# Designing a minibinder against an XRE-family transcriptional regulator

The target is a transcriptional regulator from Thomasclavelia cocleata that contains an XRE-family helix-turn-helix domain.

Target sequence: MDVLKRLKTIMQSKDISEYKLAKLSGVPQSTINSMFRKYNNPSIYTLECLCKGLDISMSEFFYEDTQPLDNEKHDDFQLLTQEWSKLNSKQRKALLIFLDSITNHLP

Starting binder sequence: SNFSSSSLLKFLRILIGAFMKGLPAFEEALDKPDEVDEDEFVKILLRKMDKYLKDKVSPEEIKIIEKGLYDFIKKVKELAKQ

Computed backbone of the complex, before any changes:
Amino acid sequence: MDVLKRLKTIMQSKDISEYKLAKLSGVPQSTINSMFRKYNNPSIYTLECLCKGLDISMSEFFYEDTQPLDNEKHDDFQLLTQEWSKLNSKQRKALLIFLDSITNHLP
Amino acid sequence: SNFSSSSLLKFLRILIGAFMKGLPAFEEALDKPDEVDEDEFVKILLRKMDKYLKDKVSPEEIKIIEKGLYDFIKKVKELAKQ
């Protein structure tokens, strides 16, 4: 998945500009602009904030299609949702910090 | 260097599974960040995750996870000062 293309698609479908997304998500507009102009993927933490601003969950963001053409992809999505549902709010906060801290080191 | 949606979901699922192996240590770090030694935290968590991760991620990804664990405890301690 191209994360930036996915973000643009959702923004267009909801008629949300980069300015409005910054306001709704709390992510600085300069950060959003740099992300798109320089083709920099957001951190997991930043992506969660952007998803909240777009009124979608992280699960909805990564589930781009209702067609289960790949059973492994569909199974991973379901398992991700199930594991997330088992956590309370404090555990989810810890998980988001953990995921963000690791994915920031991805190439 | 973009992940495909399938690869990212698989990696995130693996990371969540690893997180669950160390859940008490992560909770302790949030509850009492000033009492947690960073090197010992990372050592303990890598040990708890080892059997789960060894068949699922590359050695390069293990190094990334190690760096992330250091950043986690540093970030948690930073947040506790606010």

Every structure and binding effect described here is a computational prediction, with no experimental measurement behind it.

## Step 1: Positions 10 and 65

What comes of changing the binder's lysine 10 to arginine and isoleucine 65 to valine, when Lys10 forms a salt bridge with target Glu72 and Ile65 rests against target Ile102?

Predicted affinity is about the same, so the starting design remains the parent sequence. Arg10 only grazes target Glu72 and Asp76, while Val65 still reaches Ile102. The salt bridge appears dispensable here.

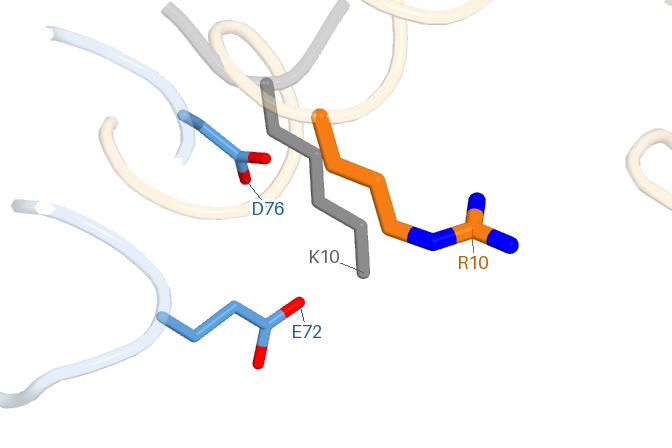
Binder lysine 10 (gray) to arginine (orange), with target Glu72 and Asp76 in blue. Each close-up shows one of several predicted models, with close polar atoms joined by dashes; the description keeps to bonds found in a majority of the models.

## Step 2: Positions 2 and 15

Binder Asn2, in a loop, brushes target Met1, and Leu15, in helix 1, meets target Leu99 and Ile102. What if we change asparagine 2 to isoleucine and leucine 15 to isoleucine?

The prediction hardly moves, and neither replacement is kept. Ile2 has no lasting partner. Ile15 retains both neighbors and adds target Phe98, a gain perhaps offset by binder Leu8 and Leu9 leaving target Phe62.

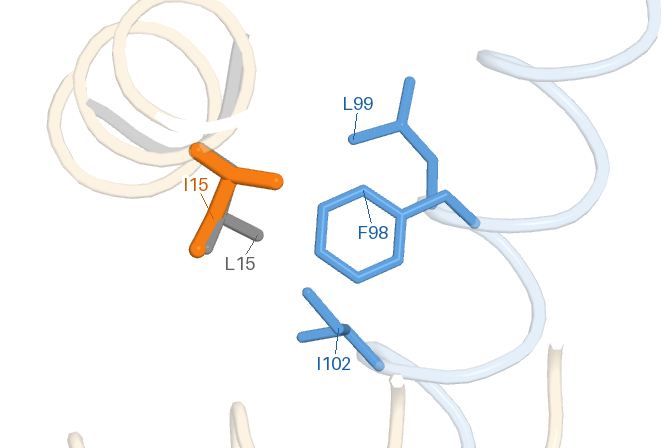
Leucine 15 to isoleucine beside target Phe98, Leu99 and Ile102, with the old binder overlaid on the new pose.

## Step 3: Positions 3, 13 and 69

Binder Phe3 skims target Met1, Arg13 lies against target Asp76 and Leu79, and Leu69, in helix 3, touches target Phe98. How do phenylalanine 3 to valine, arginine 13 to tryptophan and leucine 69 to tyrosine fare together?

The variant is predicted to bind far worse and is dropped. It cannot be placed reliably on the target, so its contacts are unknown. Removing a positive charge beside Asp76 or crowding Phe98 could be responsible.

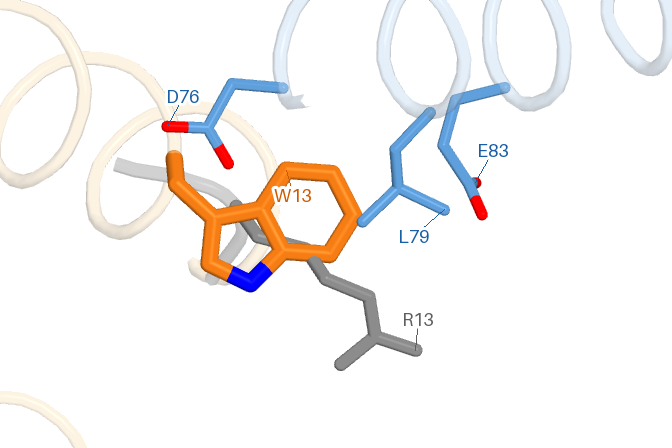
Arginine 13 to tryptophan, with target Asp76, Leu79 and Glu83.

## Step 4: Positions 16 and 27

In binder helix 1, Ile16 nestles among target Leu80, Glu83, Leu95 and Leu99, while Glu27 hydrogen-bonds to target Gln91. What follows from isoleucine 16 to arginine and glutamate 27 to proline?

Predicted affinity falls sharply, and the parent sequence stands. No trustworthy arrangement of the complex emerges. Arginine may bring a long, charged chain into a mostly oily site, and proline may disturb the helix.

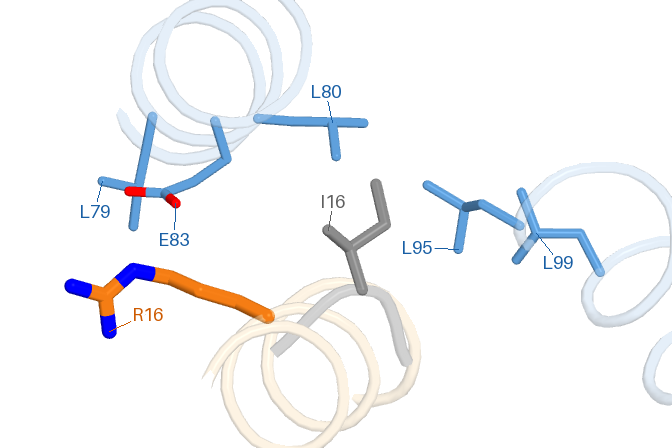
Isoleucine 16 to arginine among target Leu79, Leu80, Glu83, Leu95 and Leu99.

## Step 5: Positions 26 and 79

Binder Phe26 leans on target Phe98, and the binder's Leu79 just reaches target Ile97. What is the effect of phenylalanine 26 to tryptophan with leucine 79 to alanine?

This pair comes out behind in the prediction and is discarded. Trp26 still meets Phe98, but Ala79 has no stable contact, and binder Lys75 and Val76 lose Ile97. Looser packing along helix 3 is a possible cause.

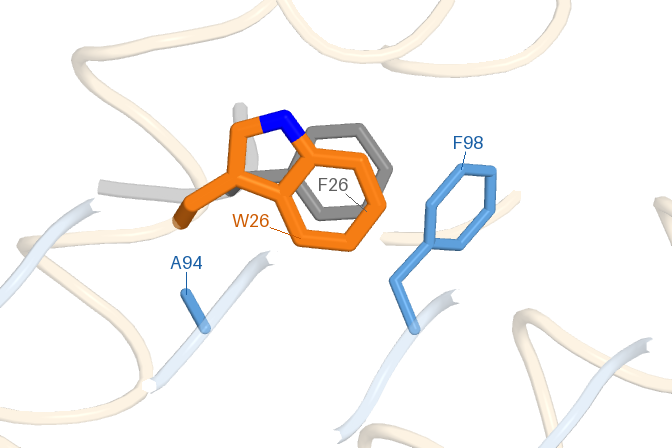
Phenylalanine 26 to tryptophan near target Ala94 and Phe98.

## Step 6: Positions 10 and 17

How does the binder respond to lysine 10 to arginine and glycine 17 to isoleucine, given that Lys10 pairs with target Glu72 and Gly17 has no regular partner?

It is predicted to bind about as well, and the parent sequence stays. The binder shifts: Ile17 takes over target Asp76 and Leu79 from binder Arg13, and Arg10 brushes target Asp2. Contacts seem to be traded without net benefit.

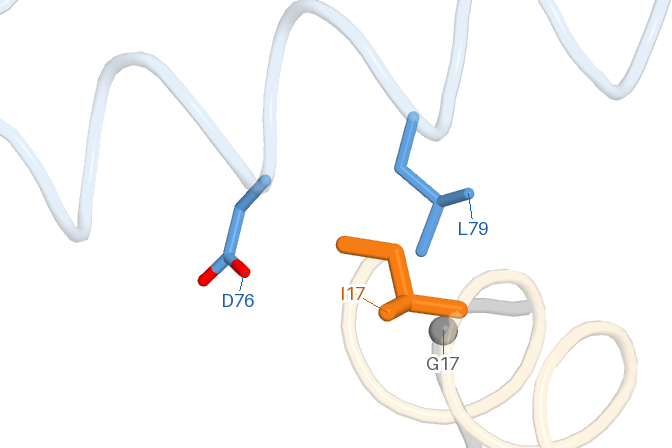
Glycine 17 to isoleucine by target Asp76 and Leu79, with the old binder overlaid on the new pose.

## Step 7: Positions 30 and 71

Binder Leu30 touches target Ala94, and Asp71 hydrogen-bonds to target His105. What do two larger side chains do, with leucine 30 to tryptophan and aspartate 71 to glutamate?

They leave predicted affinity level and are not retained. Trp30 spreads across target Lys90, Lys93, Ala94 and Ile97, and Glu71 preserves the hydrogen bond. Binder Val76 loses Ile97, so the ring may partly substitute for existing packing.

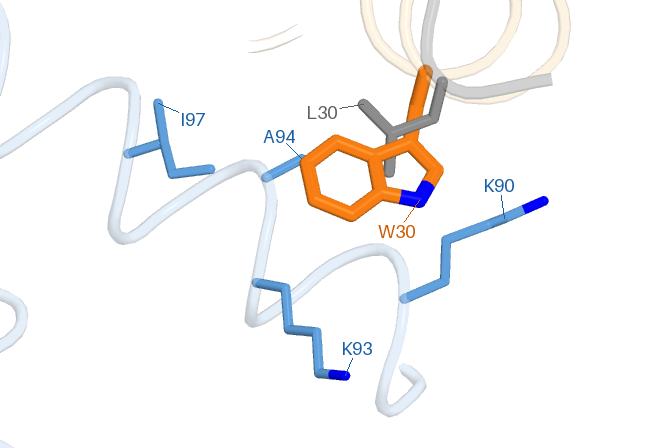
Leucine 30 to tryptophan, with target Lys90, Lys93, Ala94 and Ile97.

## Step 8: Positions 6 and 8

Early in binder helix 1, Ser6 adjoins target Lys73 and Leu8 meets target Phe62. What happens with serine 6 to aspartate and leucine 8 to phenylalanine?

The prediction is roughly a tie, so neither carries forward. Asp6 forms a salt bridge with Lys73, and Phe8 lies against target Thr103 and Leu106 instead. A surface salt bridge may add little because water competes for both charges.

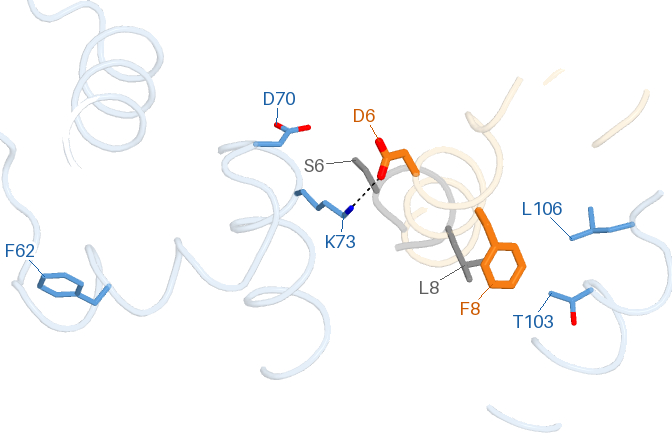
Leucine 8 to phenylalanine and serine 6 to aspartate, with target Phe62, Lys73, Thr103 and Leu106.

## Step 9: Positions 12 and 69

Binder Leu12 contacts target Phe62 and Leu99, while Leu69 sits against target Phe98. Where do leucine 12 to valine and leucine 69 to tyrosine lead?

The result is inferior by the score and is set aside. Val12 only skims target Leu80, binder Leu8 and Leu9 lose Phe62, and Tyr69 stays on Phe98. The shorter valine may loosen helix 1, although tyrosine 69, also present in step 3, is equally suspect.

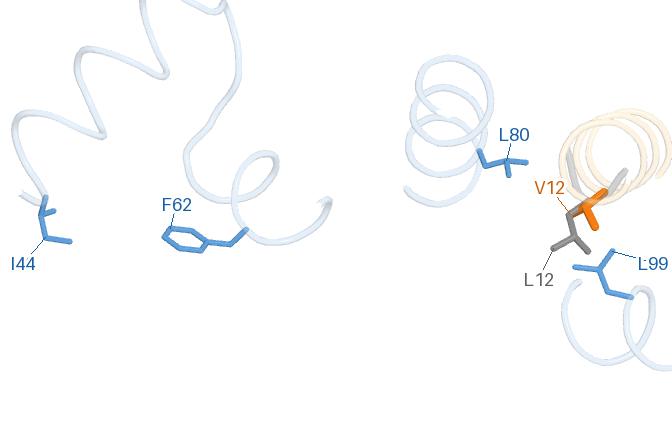
Leucine 12 to valine, with target Ile44, Phe62, Leu80 and Leu99.

## Step 10: Positions 67, 71 and 72

In binder helix 3, Lys67 and Asp71 engage target His105, and Phe72 covers target Ala94, Ile97 and Phe98. What results from lysine 67 to arginine, aspartate 71 to proline and phenylalanine 72 to isoleucine?

Predicted binding is essentially unchanged, as is the parent sequence. Arg67 keeps His105, Pro71 gives up the hydrogen bond to it, and Ile72 meets target Ile97, Phe98 and Ser101. A new hydrogen bond from the backbone of binder Gly68 to Ser101 may help compensate.

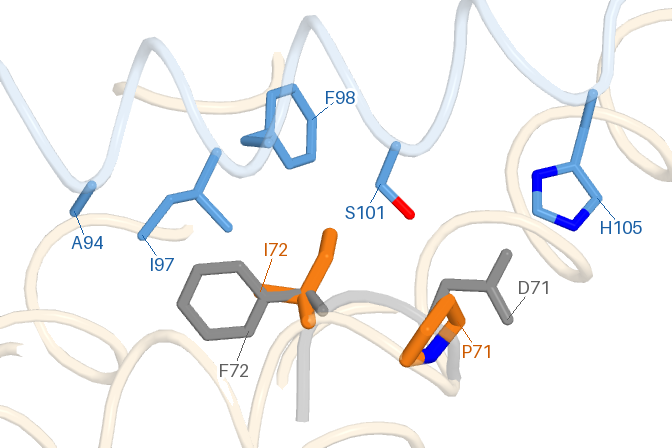
Phenylalanine 72 to isoleucine and aspartate 71 to proline, with target Ala94, Ile97, Phe98, Ser101 and His105.

## Step 11: Positions 8 and 12

Binder Leu8 and Leu12 share target Phe62, and Leu12 also reaches target Leu99. What if both become more polar, through leucine 8 to tyrosine and leucine 12 to asparagine?

The variant draws about even in the prediction and is not adopted. Tyr8 touches target Val3, Ile44, Leu47 and Phe62 and hydrogen-bonds to the target backbone at Pro42, Ser43 and Ile44. Asn12 also bonds to the Ile44 backbone. These bonds may merely repay the cost of taking polar groups out of water.

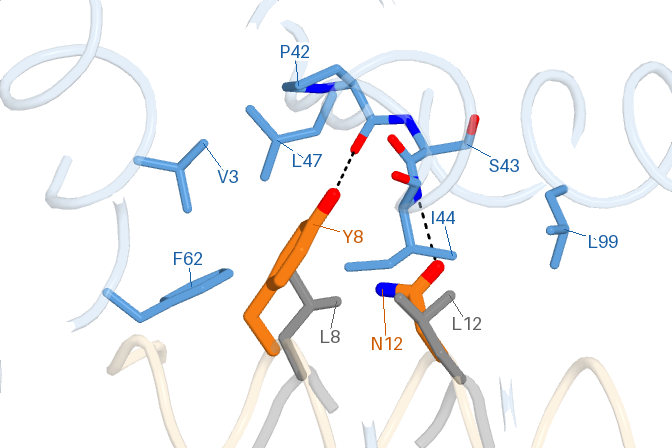
Leucine 8 to tyrosine and leucine 12 to asparagine, with target Val3, Pro42, Ser43, Ile44, Leu47 and Phe62.

## Step 12: Positions 4 and 23

What do serine 4 to alanine and leucine 23 to aspartate do, where binder Ser4 grazes target Met1 from a loop and Leu23 rests on target Gln91?

They are predicted to diminish binding greatly and are rejected. Without a dependable model of the complex, contacts cannot explain why. Losing the nonpolar leucine seems the likelier cause, since Ser4 hardly takes part in the interface.

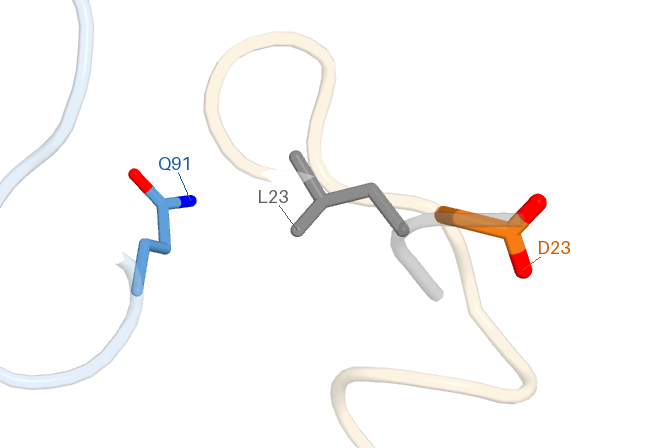
Leucine 23 to aspartate near target Gln91, with the variant overlaid on the earlier design's pose.

## Step 13: Positions 26 and 72

Binder Phe26 and Phe72 both meet target Phe98, and Phe72 also covers target Ala94 and Ile97. How do phenylalanine 26 to tryptophan and phenylalanine 72 to tryptophan compare?

Predicted affinity holds steady, and the parent sequence remains. Both rings keep their partners, and Trp72 adds a hydrogen bond to the Ala94 backbone. Tolerance of Trp26 here hints that binder Ala79 is the trouble in step 5, unless Trp72 masks a cost.

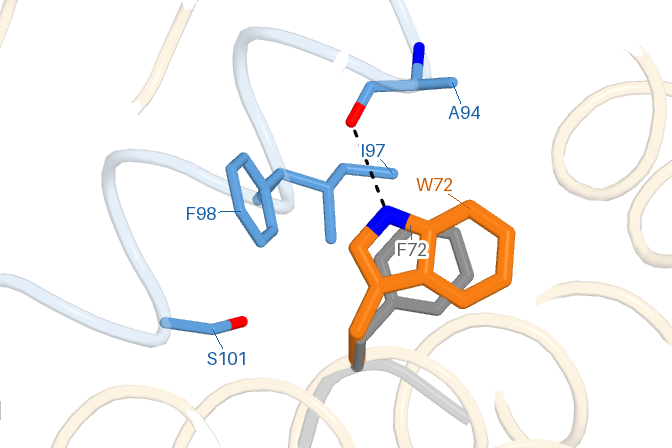
Phenylalanine 72 to tryptophan beside target Ala94, Ile97, Phe98 and Ser101.

## Step 14: Positions 15 and 16

Binder Leu15 touches target Leu99 and Ile102, and Ile16 sits among target Leu80, Glu83, Leu95 and Leu99. What comes of leucine 15 to alanine and isoleucine 16 to threonine?

Predicted affinity rises, and this variant becomes the parent sequence. Ala15 only brushes target Phe98, Leu99 and Ile102, while Thr16 keeps Leu80, Glu83 and Leu95. Binder Leu9 leaves target Phe62 for Asp76 and Leu80, and binder Arg13 also gains Leu80. Smaller side chains may let helix 1 settle more comfortably, though neither replacement can be credited alone.

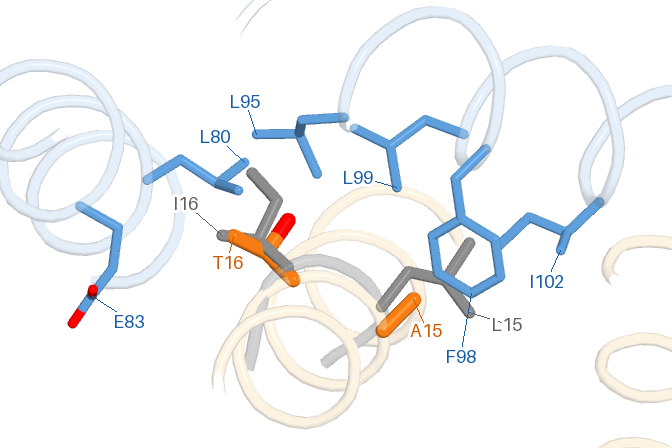
Isoleucine 16 to threonine and leucine 15 to alanine, with target Leu80, Glu83, Leu95, Phe98, Leu99 and Ile102.

## Step 15: Positions 3, 30 and 71

Binder Phe3 now meets target Leu106, Leu30 touches target Lys90 and Ala94, and Asp71 bonds to target His105. What about phenylalanine 3 to tryptophan, leucine 30 to methionine and aspartate 71 to glutamate?

The prediction shows no real difference, so the trio is left behind. Trp3 adds target Pro107, Met30 lies along target Lys93, Ala94 and Ile97, and Glu71 hydrogen-bonds to target Asn104 and His105. The contacts do not reveal why this wider reach brings no gain.

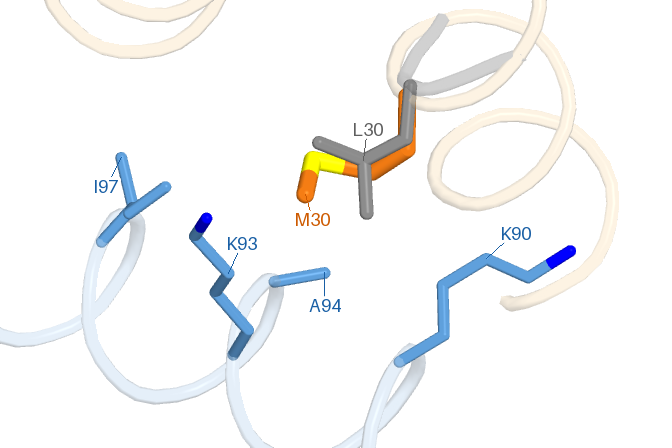
Leucine 30 to methionine by target Lys90, Lys93, Ala94 and Ile97, with the old binder overlaid on the new pose.

## Step 16: Positions 3, 6 and 17

Binder Phe3 rests on target Leu106, Ser6 skims target Lys73 and Asp76, and Gly17 lacks a consistent partner. What follows from phenylalanine 3 to tryptophan, serine 6 to lysine and glycine 17 to glutamine?

Together they are predicted to boost binding, and all three join the parent sequence. Trp3 spans target Leu106 and Pro107, Lys6 forms a salt bridge with target Glu72, and Gln17 hydrogen-bonds to target Glu83. Since Trp3 also appears in the neutral step 15, pairing with these acidic residues may matter more, but no replacement is tested alone.

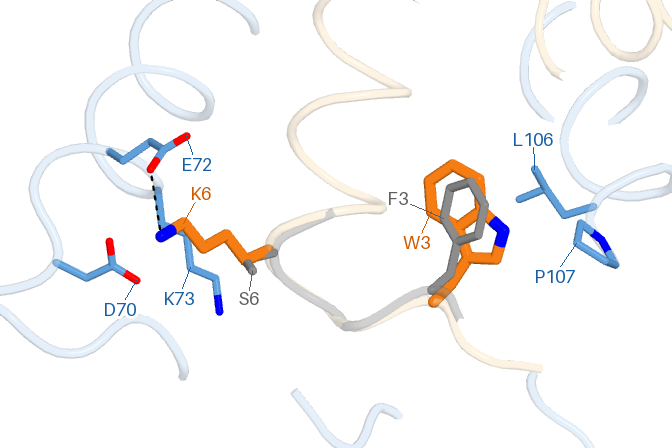
Serine 6 to lysine and phenylalanine 3 to tryptophan by target Glu72, Lys73, Leu106 and Pro107, with the old binder overlaid on the new pose.

## Step 17: Positions 9, 23 and 72

Binder Leu9 contacts target Lys73, Asp76 and Phe77, Leu23 meets target Gln91, and Phe72 covers target Ala94, Ile97 and Phe98. How do leucine 9 to isoleucine, leucine 23 to histidine and phenylalanine 72 to leucine fare?

They come out far behind in the prediction and are abandoned. The binder's placement is too uncertain to assign contacts. Position 72 tolerates other residues in steps 10 and 13, so suspicion falls on losing Leu23 or on the different branching of Ile9.

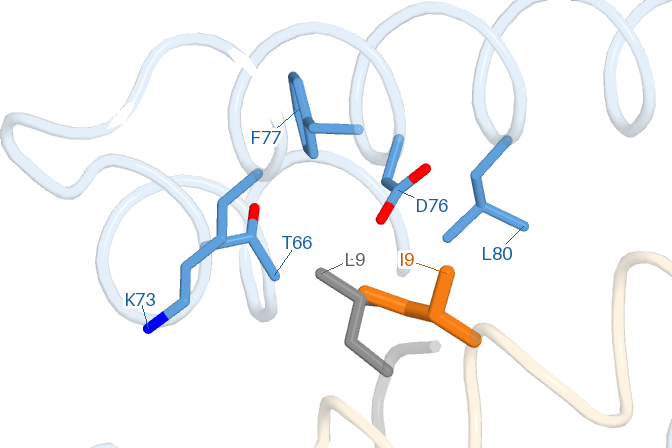
Leucine 9 to isoleucine, with target Lys73, Asp76, Phe77 and Leu80.

## Step 18: Positions 12 and 26

Binder Leu12 now only grazes target Leu80, Leu99 and Thr103, while Phe26 leans on target Phe98. What happens with leucine 12 to tryptophan and phenylalanine 26 to valine?

Predicted binding is much the same, and neither is kept. Trp12 presses against Leu99 and hydrogen-bonds to Thr103, whereas Val26 loses Phe98 and just reaches target Ala94. The gain and loss may cancel.

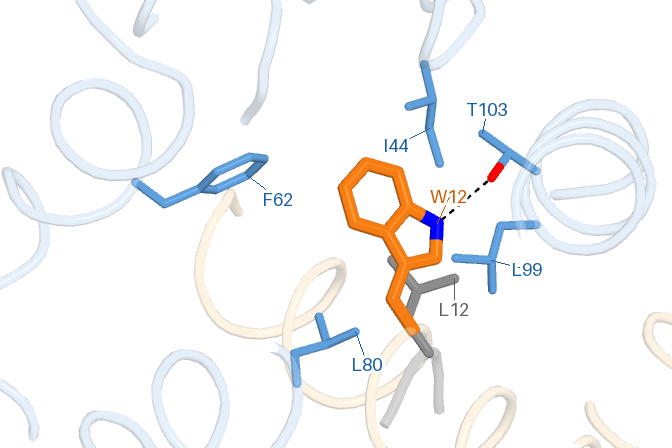
Leucine 12 to tryptophan, with target Phe62, Leu80, Leu99 and Thr103.

## Step 19: Positions 19, 23 and 75

Binder Phe19 sits against target Ala94, Leu95 and Phe98, Leu23 against target Gln91, and Lys75 against target Ile97. Where do phenylalanine 19 to tryptophan, leucine 23 to threonine and lysine 75 to isoleucine lead?

The variant is predicted to bind much worse and is dropped. Trp19 adds target Leu87 and Gln91, Thr23 scarcely reaches Gln91, and Ile75 keeps Ile97. Binder Gln17 loses its hold on target Glu83. The bigger ring may unsettle helix 1, or losing Leu23 may again be costly.

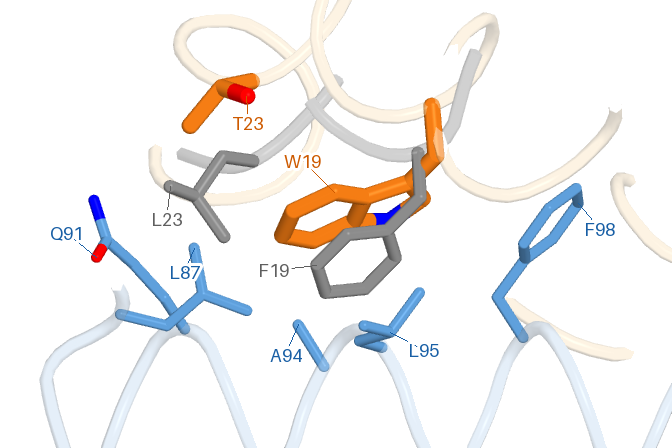
Phenylalanine 19 to tryptophan and leucine 23 to threonine, with target Leu87, Gln91, Ala94, Leu95 and Phe98.

## The resulting design and its lessons

The best design comes from step 16 and is predicted to bind far better than the start. It carries Ala15 and Thr16 from step 14, together with Trp3, Lys6 and Gln17.

Final binder sequence: SNWSSKSLLKFLRIATQAFMKGLPAFEEALDKPDEVDEDEFVKILLRKMDKYLKDKVSPEEIKIIEKGLYDFIKKVKELAKQ

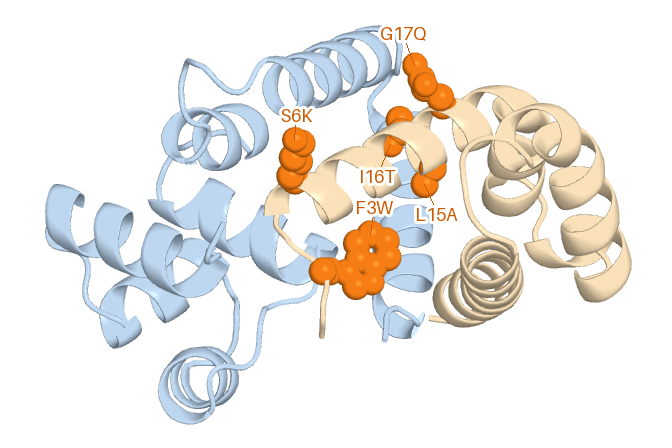
The whole final complex, with the target pale blue, the binder pale orange and side chains that differ from the start as orange spheres.

The predictions favor a nonpolar face built from binder helices 1 and 3. Binder Phe19, Phe26, Ile65, Leu69 and Phe72 gather around target Phe98, Phe11 and Ile64 cover target Ile102 and Leu106, and Trp3 reaches target Leu106 and Pro107.

Along helix 1, they favor small side chains at positions 15 and 16 taken together, with positive or hydrogen-bonding groups facing the target's acids. Binder Lys6 and Lys10 pair with target Glu72, Arg13 with target Asp76, and Gln17 with target Glu83.

They also favor keeping leucine at binder position 23, against target Gln91, since every variant that replaces it falls far behind, though always alongside other replacements. With the same caution, they argue against putting Trp13, Arg16, Pro27 or Tyr69 in the binder, and cast doubt on Ile9, Val12, Trp19 and Ala79. Larger rings at binder positions 8, 12, 30 and 72 make new contacts without a predicted gain in the combinations tried, which suggests that fit matters more to this target than added bulk.